# Interface edits in a minibinder against an ASCH domain protein

The target was an ASCH domain-containing protein from Streptosporangiales, possibly a single domain of a longer chain.

Target sequence: MIADPKHFYRSYTTQELNRLMTSRPAAHVAPRAREMNLYRRYFDLVANGTKTIEVRVQYPNLRNLAVGNHIRFVCGRDDALTRVKRVARYTSFEEMLDAEGPQRVDPTSPRDLQLTNIRHIYGPEKEALGVLAIEIELLDASAS

Starting minibinder, 64 residues: MTEEEEKEIVEKIKTMSEEEAKALMKELMEEYKGRPHELRESDVFQDLLYNFDNIEKLVKEFFN

Modelled complex:
């Protein structure tokens, strides 16, 4: 169907449009972003803009995470593209929540419940790796 | 998988080895090969990704 108002689609038959679409480099020419999976509840808070701090443990694969990097949070068929504004390191989830403010991590839960939930997600030795608070700026709401 | 079986697996994830976690994720990816979005929403998948940093590469290959 014709979609380009500048004669592009007037002169483009379905075959021509398909050829143009298939002649692009593969769709993997998108901006590079680290993908991070989120539980549905936390994904929805990121996507609606009310969760601005994501919390992880300091795994080696996160050592290169830096201000200006992009993170694409993913849940099911949905994603939300963000930019890293700040990366802060703490020795415990408790220290992190007290420093960052629990409302920025999860605006729907009080501090003590958040601490219990975070410690329930991770096995007992993970907190000892250190805690990473990642401040994010939502760039675009993703279509599902 | 029953709700009780899923709960037991989630608790084991917190104490399993990195190699066991990698093997479990591979089994899940094979089981869900026609249904990748169902896998991505499961608690087991999410718990594996939160608890092990050696799995991200496998997930990229499965979904990308």
């Amino acid at each position: 169907m014709i979609a380009d108002p500048k004669h592009f689609y007037r002169s483009y038959t379905t075959q021509e449009l398909n050829r143009l679409m298939t002649s692009r480099p593969a769709a993997h020419v998108a901006p590079r972003a680290r993908e991070m999976n989120l539980y549905r509840r936390y994904f929805d808070l990121v996507a609606n803009g009310t969760k601005t701090i994501e919390v992880r443990v300091q795994y080696p694969n996160l050592r290169n995470l830096a201000v200006g990097n992009h993170i694409r949070f993913v849940c099911g068929r949905d994603d939300a593209l963000t930019r890293v504004k700040r990366v802060a390191r703490y020795t415990s989830f408790e220290e992190m929540l007290d420093a960052e403010g629990p409302q920025r991590v999860d605006p729907t839960s009080p501090r003590d419940l958040q601490l219990t939930n975070i410690r329930h997600i991770y096995g007992p030795e993970k907190e000892a790796l250190g805690v990473l608070a990642i401040e994010i700026e939502l760039l675009d709401a993703s279509a599902s | 998988m029953t709700e009780e079986e899923e709960k037991e697996i989630v608790e084991k994830i917190k104490t399993m080895s990195e190699e066991e976690a990698k093997a479990l994720m591979k089994e899940l990816m094979e089981e869900y090969k026609g249904r990748p979005h169902e896998l991505r929403e499961s608690d087991v998948f999410q718990d594996l990704l939160y608890n092990f940093d050696n799995i991200e590469k496998l997930v990229k290959e499965f979904f990308n």

The site on the target included strand residues Asn37 and Arg56, loop residues Tyr39, Tyr59 and Gly76, and helical residues Asn61, Ile121 and Tyr122. All structures and changes in binding described here were computed rather than measured. Each round edited the best binder so far, called the parent.

## Helices 4 and 5 and their connecting loop

The first round changed leucine 49 to serine and asparagine 51 to arginine in helix 4, giving a far better predicted binder than the start. Ser49 kept leucine's packing against target Asn37 and added a hydrogen bond to it, plausibly suiting that polar neighbour. Arg51 retained hydrogen bonds to target Tyr59, Ile121 and Lys126, while binder Tyr50 gained one to the backbone of target Tyr39. Both edits were carried forward, with their separate contributions unresolved.

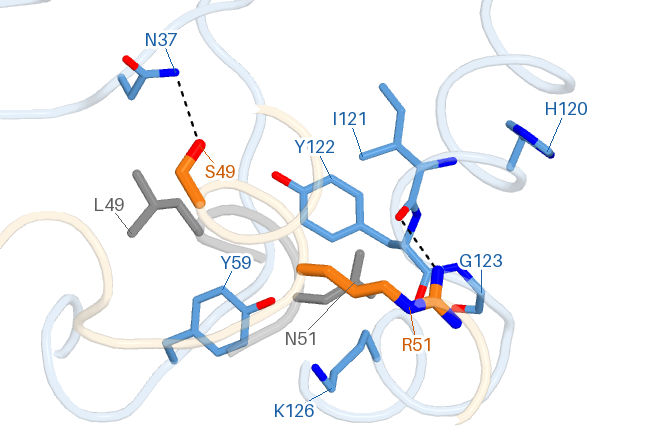
Leucine 49 to serine and asparagine 51 to arginine, with old side chains gray, new ones orange, and target residues including Asn37, Tyr59 and Ile121 blue. Only one of the repeated predictions is pictured each time, with dashes for its possible hydrogen bonds; some don't hold up in repeat predictions, and the text doesn't count them.

Changing glutamate 56 to aspartate, in helix 5, was predicted to strengthen binding. The shorter side chain still lay against target Met36 and Asn37 and bonded to the Asn37 backbone, but now also hydrogen-bonded to that residue's side chain. Its carboxylate was probably better placed, and this variant became the parent.

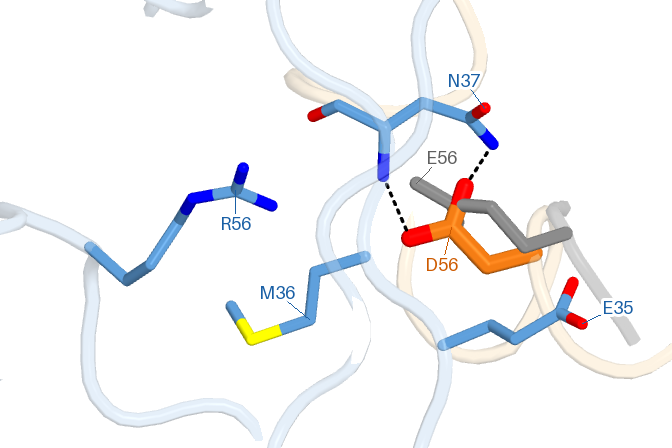
Glutamate 56 to aspartate beside target Met36 and Asn37.

With asparagine 54 changed to aspartate in the connecting loop, the variant was expected to bind far more weakly than the parent. Residue 54 lost contact with target Asn61, the binder shifted, and its Asp56 lost packing against target Met36 and Asn37. The two side chains are similar in size, which suggested a need for the neutral amide.

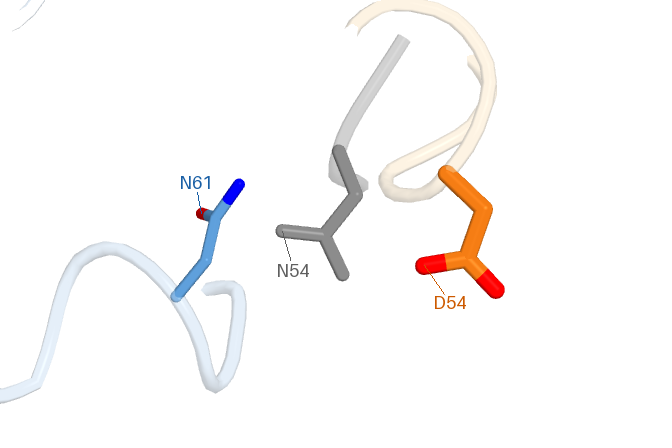
Asparagine 54 to aspartate near target Asn61.

Aspartate 47 to phenylalanine with tyrosine 50 to phenylalanine, both in helix 4, was classed as strongly reducing predicted affinity. Each edit removed a hydrogen bond to target Tyr39. Phe47 lay against target Ile121 in the shifted complex, apparently without compensating.

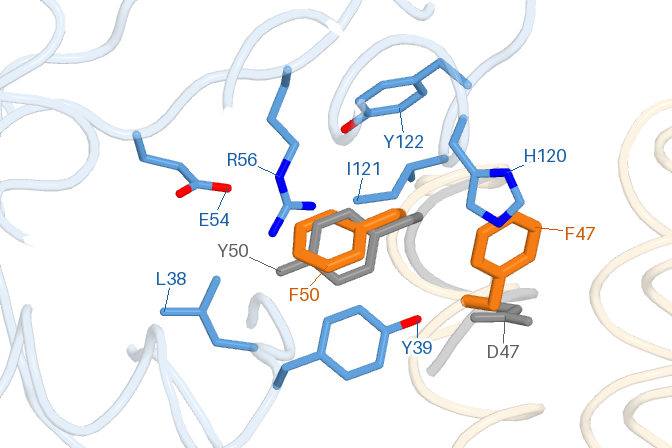
Aspartate 47 and tyrosine 50, each changed to phenylalanine, near target Tyr39 and Ile121.

Pairing aspartate 53 to phenylalanine with asparagine 54 to aspartate sent modelled binding far below the parent's. Phe53 reached target Pro60 but gave up the hydrogen bond to the backbone of target Asn61, bonding through its own backbone instead. Asp54 again had no stable partner.

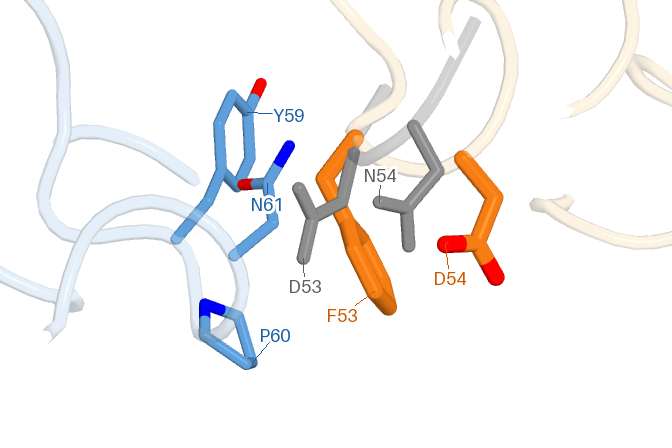
Aspartate 53 to phenylalanine and asparagine 54 to aspartate beside target Tyr59, Pro60 and Asn61.

When aspartate 47 to phenylalanine was tried with asparagine 54 to aspartate, computed binding dropped sharply. Phe47 traded the hydrogen bond to target Tyr39 for packing, while Asp54 still touched target Asn61. The binder moved, bringing its Glu18 and Asp56 near target Glu125 and Glu35, respectively, where like charges may have repelled.

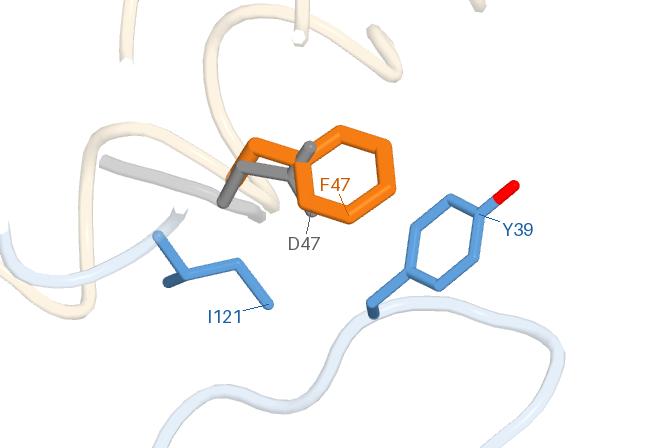
Aspartate 47 to phenylalanine near target Tyr39 and Ile121, with the parent overlaid on the new pose.

## Helix 3 and the adjoining helix 4 face

Glutamate 41 to tyrosine, in helix 3, produced a far worse predicted binder than the parent. Both side chains rested against target Gly76, so the contacts did not explain the loss.

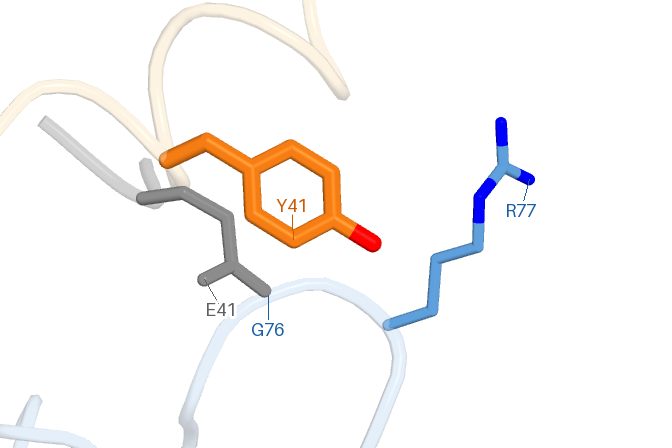
Glutamate 41 to tyrosine near target Gly76 and Arg77, with the parent overlaid on the new pose.

Histidine 37 to serine in helix 3, with glutamine 46 to tyrosine in helix 4, was predicted to weaken binding greatly. The original residues had packed against target Arg77 and Tyr39, respectively. The variant could not be placed reliably, leaving its contacts unknown.

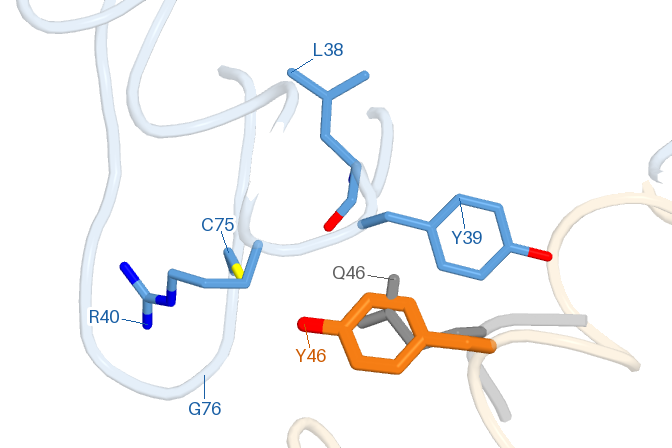
Glutamine 46 to tyrosine, overlaid on the parent's pose, near target Leu38, Tyr39 and Arg40.

Changing tyrosine 50 to phenylalanine and arginine 51 to proline gave a variant expected to bind much less tightly. No dependable binding arrangement emerged. Both parent residues had hydrogen-bonded to target Tyr59 through their backbones, and proline may have distorted this part of helix 4, although its effect was not isolated.

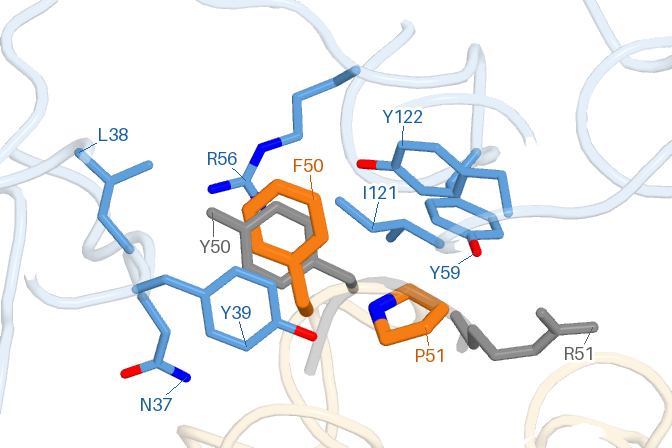
Tyrosine 50 to phenylalanine and arginine 51 to proline near target Tyr39, Tyr59 and Tyr122.

Phenylalanine 45 to histidine in helix 4, with aspartate 53 to serine in the loop, was strongly affinity-reducing in the model. Phe45 had lain against target Asn37, and Asp53 against target Tyr59 and Asn61. The variant's position was too uncertain to show what replaced these contacts.

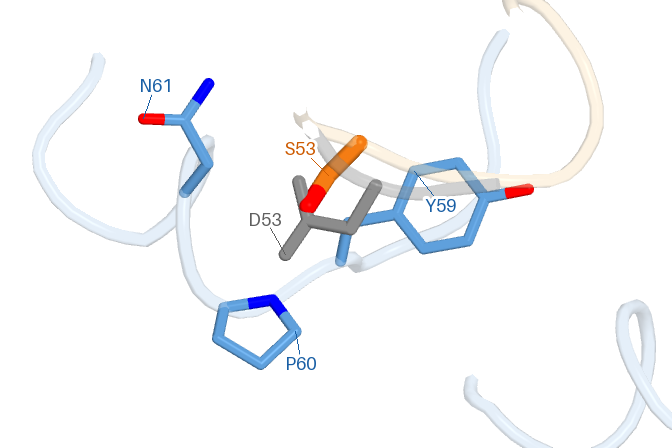
Aspartate 53 to serine, overlaid on the parent's pose, beside target Tyr59, Pro60 and Asn61.

## Around target Tyr39 and Tyr59

Aspartate 47 to phenylalanine alone left predicted binding far below the parent's. Phe47 met target Ile121 and bonded to target Tyr39 through its own backbone, but the binder shifted and its Tyr50 lost the hydrogen bond to the Tyr39 backbone. The small carboxylate probably helped seat helix 4 in a way the bulky ring could not.

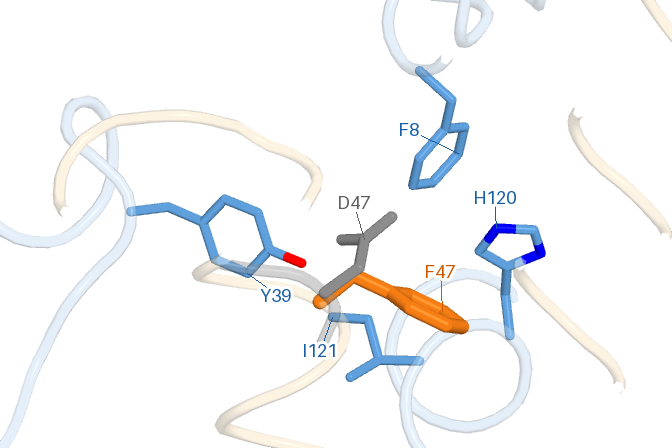
Aspartate 47 to phenylalanine near target Tyr39, His120 and Ile121, with the parent overlaid on the new pose.

The next round tried tyrosine 50 to phenylalanine with arginine 51 to lysine, and modelled binding fell steeply. In the shifted complex, Phe50 lacked the bond to the target Tyr39 backbone. Lys51 preserved the charge but lost the hydrogen bond to target Ile121 and packing against target Tyr122. Either edit could have contributed.

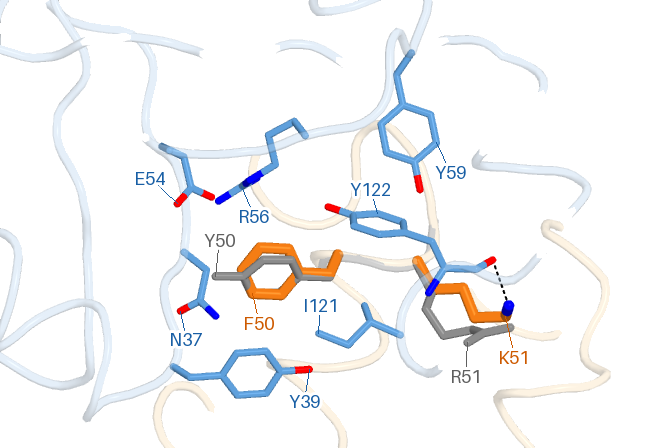
Tyrosine 50 to phenylalanine and arginine 51 to lysine near target Tyr39, Ile121 and Tyr122, with the parent overlaid on the new pose.

Tyrosine 50 to asparagine with asparagine 54 to aspartate made a much poorer predicted binder. The small Asn50 no longer reached target Leu38, Tyr39 or Arg56. The binder moved, and its loop residues 53 and 54 lost contacts with target Asn61, suggesting disruption at both patches.

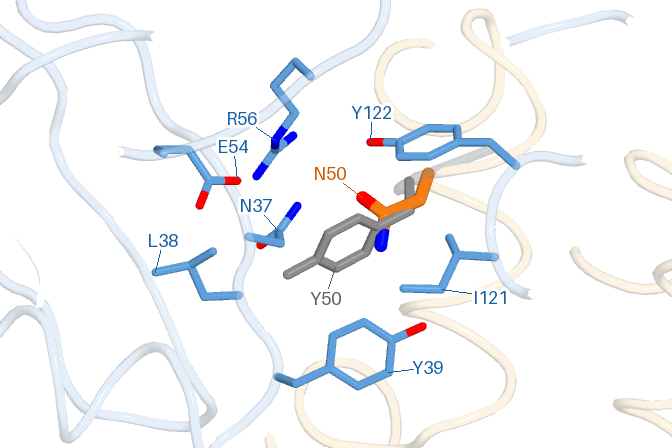
Tyrosine 50 to asparagine among target Leu38, Tyr39, Arg56 and Tyr122.

By itself, aspartate 53 to phenylalanine was predicted to make binding far weaker. The ring gained contact with target Pro60 but lost both packing and hydrogen bonding to target Asn61, and binder Asn54 also left Asn61. Polar contacts appeared to serve this loop better than added hydrophobic surface.

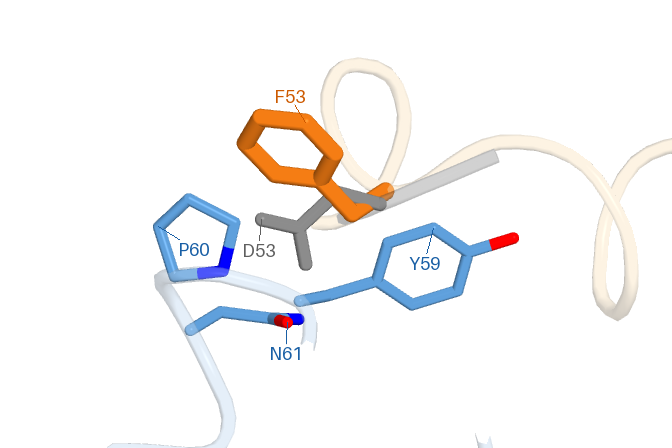
Aspartate 53 to phenylalanine beside target Tyr59, Pro60 and Asn61.

## Helix 4 and the surrounding helices

Isoleucine 9 to leucine in helix 1, with arginine 51 back to asparagine, was expected to loosen binding. Neither residue at position 9 made stable target contact. Asn51 lost arginine's packing and hydrogen bond with target Tyr122, a plausible cause, although an indirect effect of Leu9 could not be excluded.

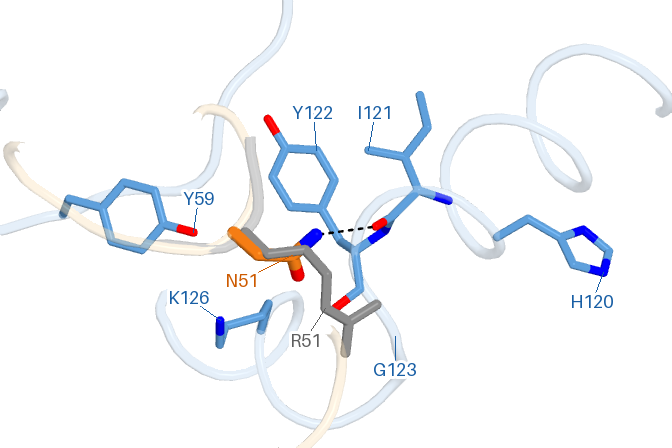
Arginine 51 to asparagine near target Tyr59, Ile121, Tyr122 and Lys126.

Valine 59 to asparagine, in helix 5, was roughly neutral for predicted affinity. Neither side chain engaged the target steadily. New hydrogen bonds from binder Arg40, Gln46 and Asn54 may have offset contacts lost by binder Asp56, and the parent was retained.

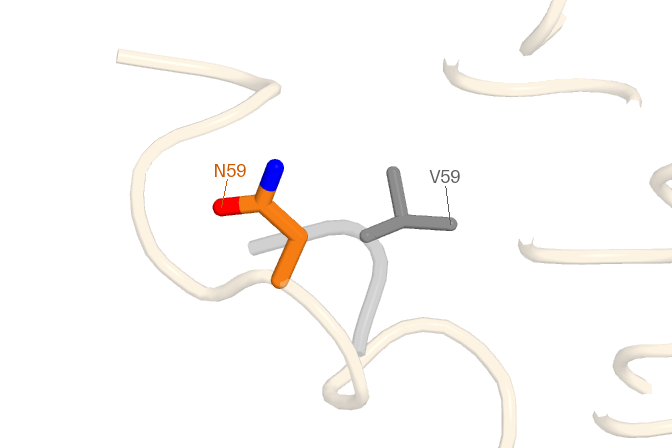
Valine 59 to asparagine, with the parent overlaid on the new pose and no target residue close enough to draw.

Glutamate 41 to glutamine with tyrosine 50 to glutamate took computed binding far below the parent's. No reliable complex was obtained. A carboxylate would probably substitute poorly for a ring packed among target Leu38, Tyr39, Ile121 and Tyr122, but the two edits were not separated.

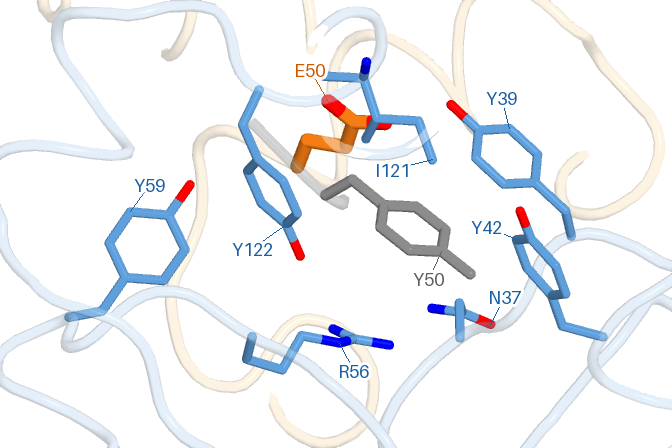
Tyrosine 50 to glutamate, overlaid on the parent's pose, near target Tyr39, Arg56 and Tyr122.

When tyrosine 50 to phenylalanine was tried alone, predicted binding dropped sharply. The ring kept all its packing partners, and its backbone still bonded to target Tyr59. The hydrogen bond to the target Tyr39 backbone disappeared, pointing to the missing hydroxyl as the likely cause.

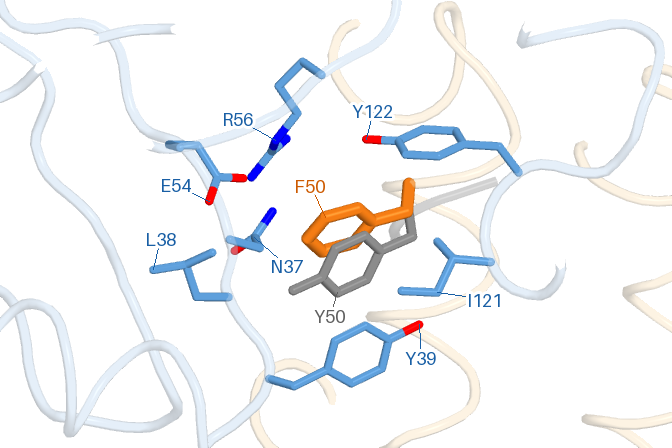
Tyrosine 50 to phenylalanine among target Leu38, Tyr39, Arg56, Ile121 and Tyr122.

## The interface as a whole

The best design carried leucine 49 to serine, asparagine 51 to arginine and glutamate 56 to aspartate. It was predicted to bind far better than the start, with a confidently modelled interface.

Final sequence: MTEEEEKEIVEKIKTMSEEEAKALMKELMEEYKGRPHELRESDVFQDLSYRFDNIDKLVKEFFN

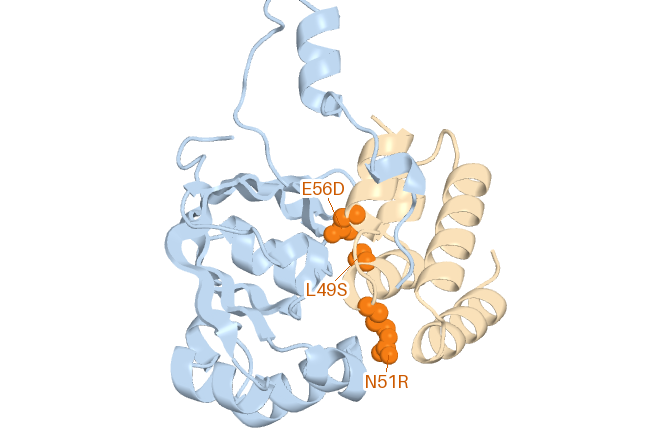
The final complex, with the target pale blue, the binder pale orange and side chains that differ from the start as orange spheres.

The predictions favored an interface centred on binder Tyr50, with its ring packed among target Leu38, Tyr39, Arg56, Ile121 and Tyr122 and its hydroxyl bonded to the Tyr39 backbone. Around it they favored short polar binder residues: Asp47 facing target Tyr39, Asp53 and neutral Asn54 facing target Asn61, and Asp56 facing target Asn37. Binder Ser49 and Arg51 were favored as a pair, although only Arg51, lying against target Tyr122, kept steady contact in the final complex.

The predictions argued against removing the hydroxyl at binder position 50, placing phenylalanine at 47 or 53, introducing aspartate at 54 and, for unclear reasons, placing tyrosine at 41. Binder positions 37, 45 and 46 were edited only in pairs, so their individual needs remained open. Overall, the modelled target favored well-placed hydrogen bonds over extra hydrophobic bulk.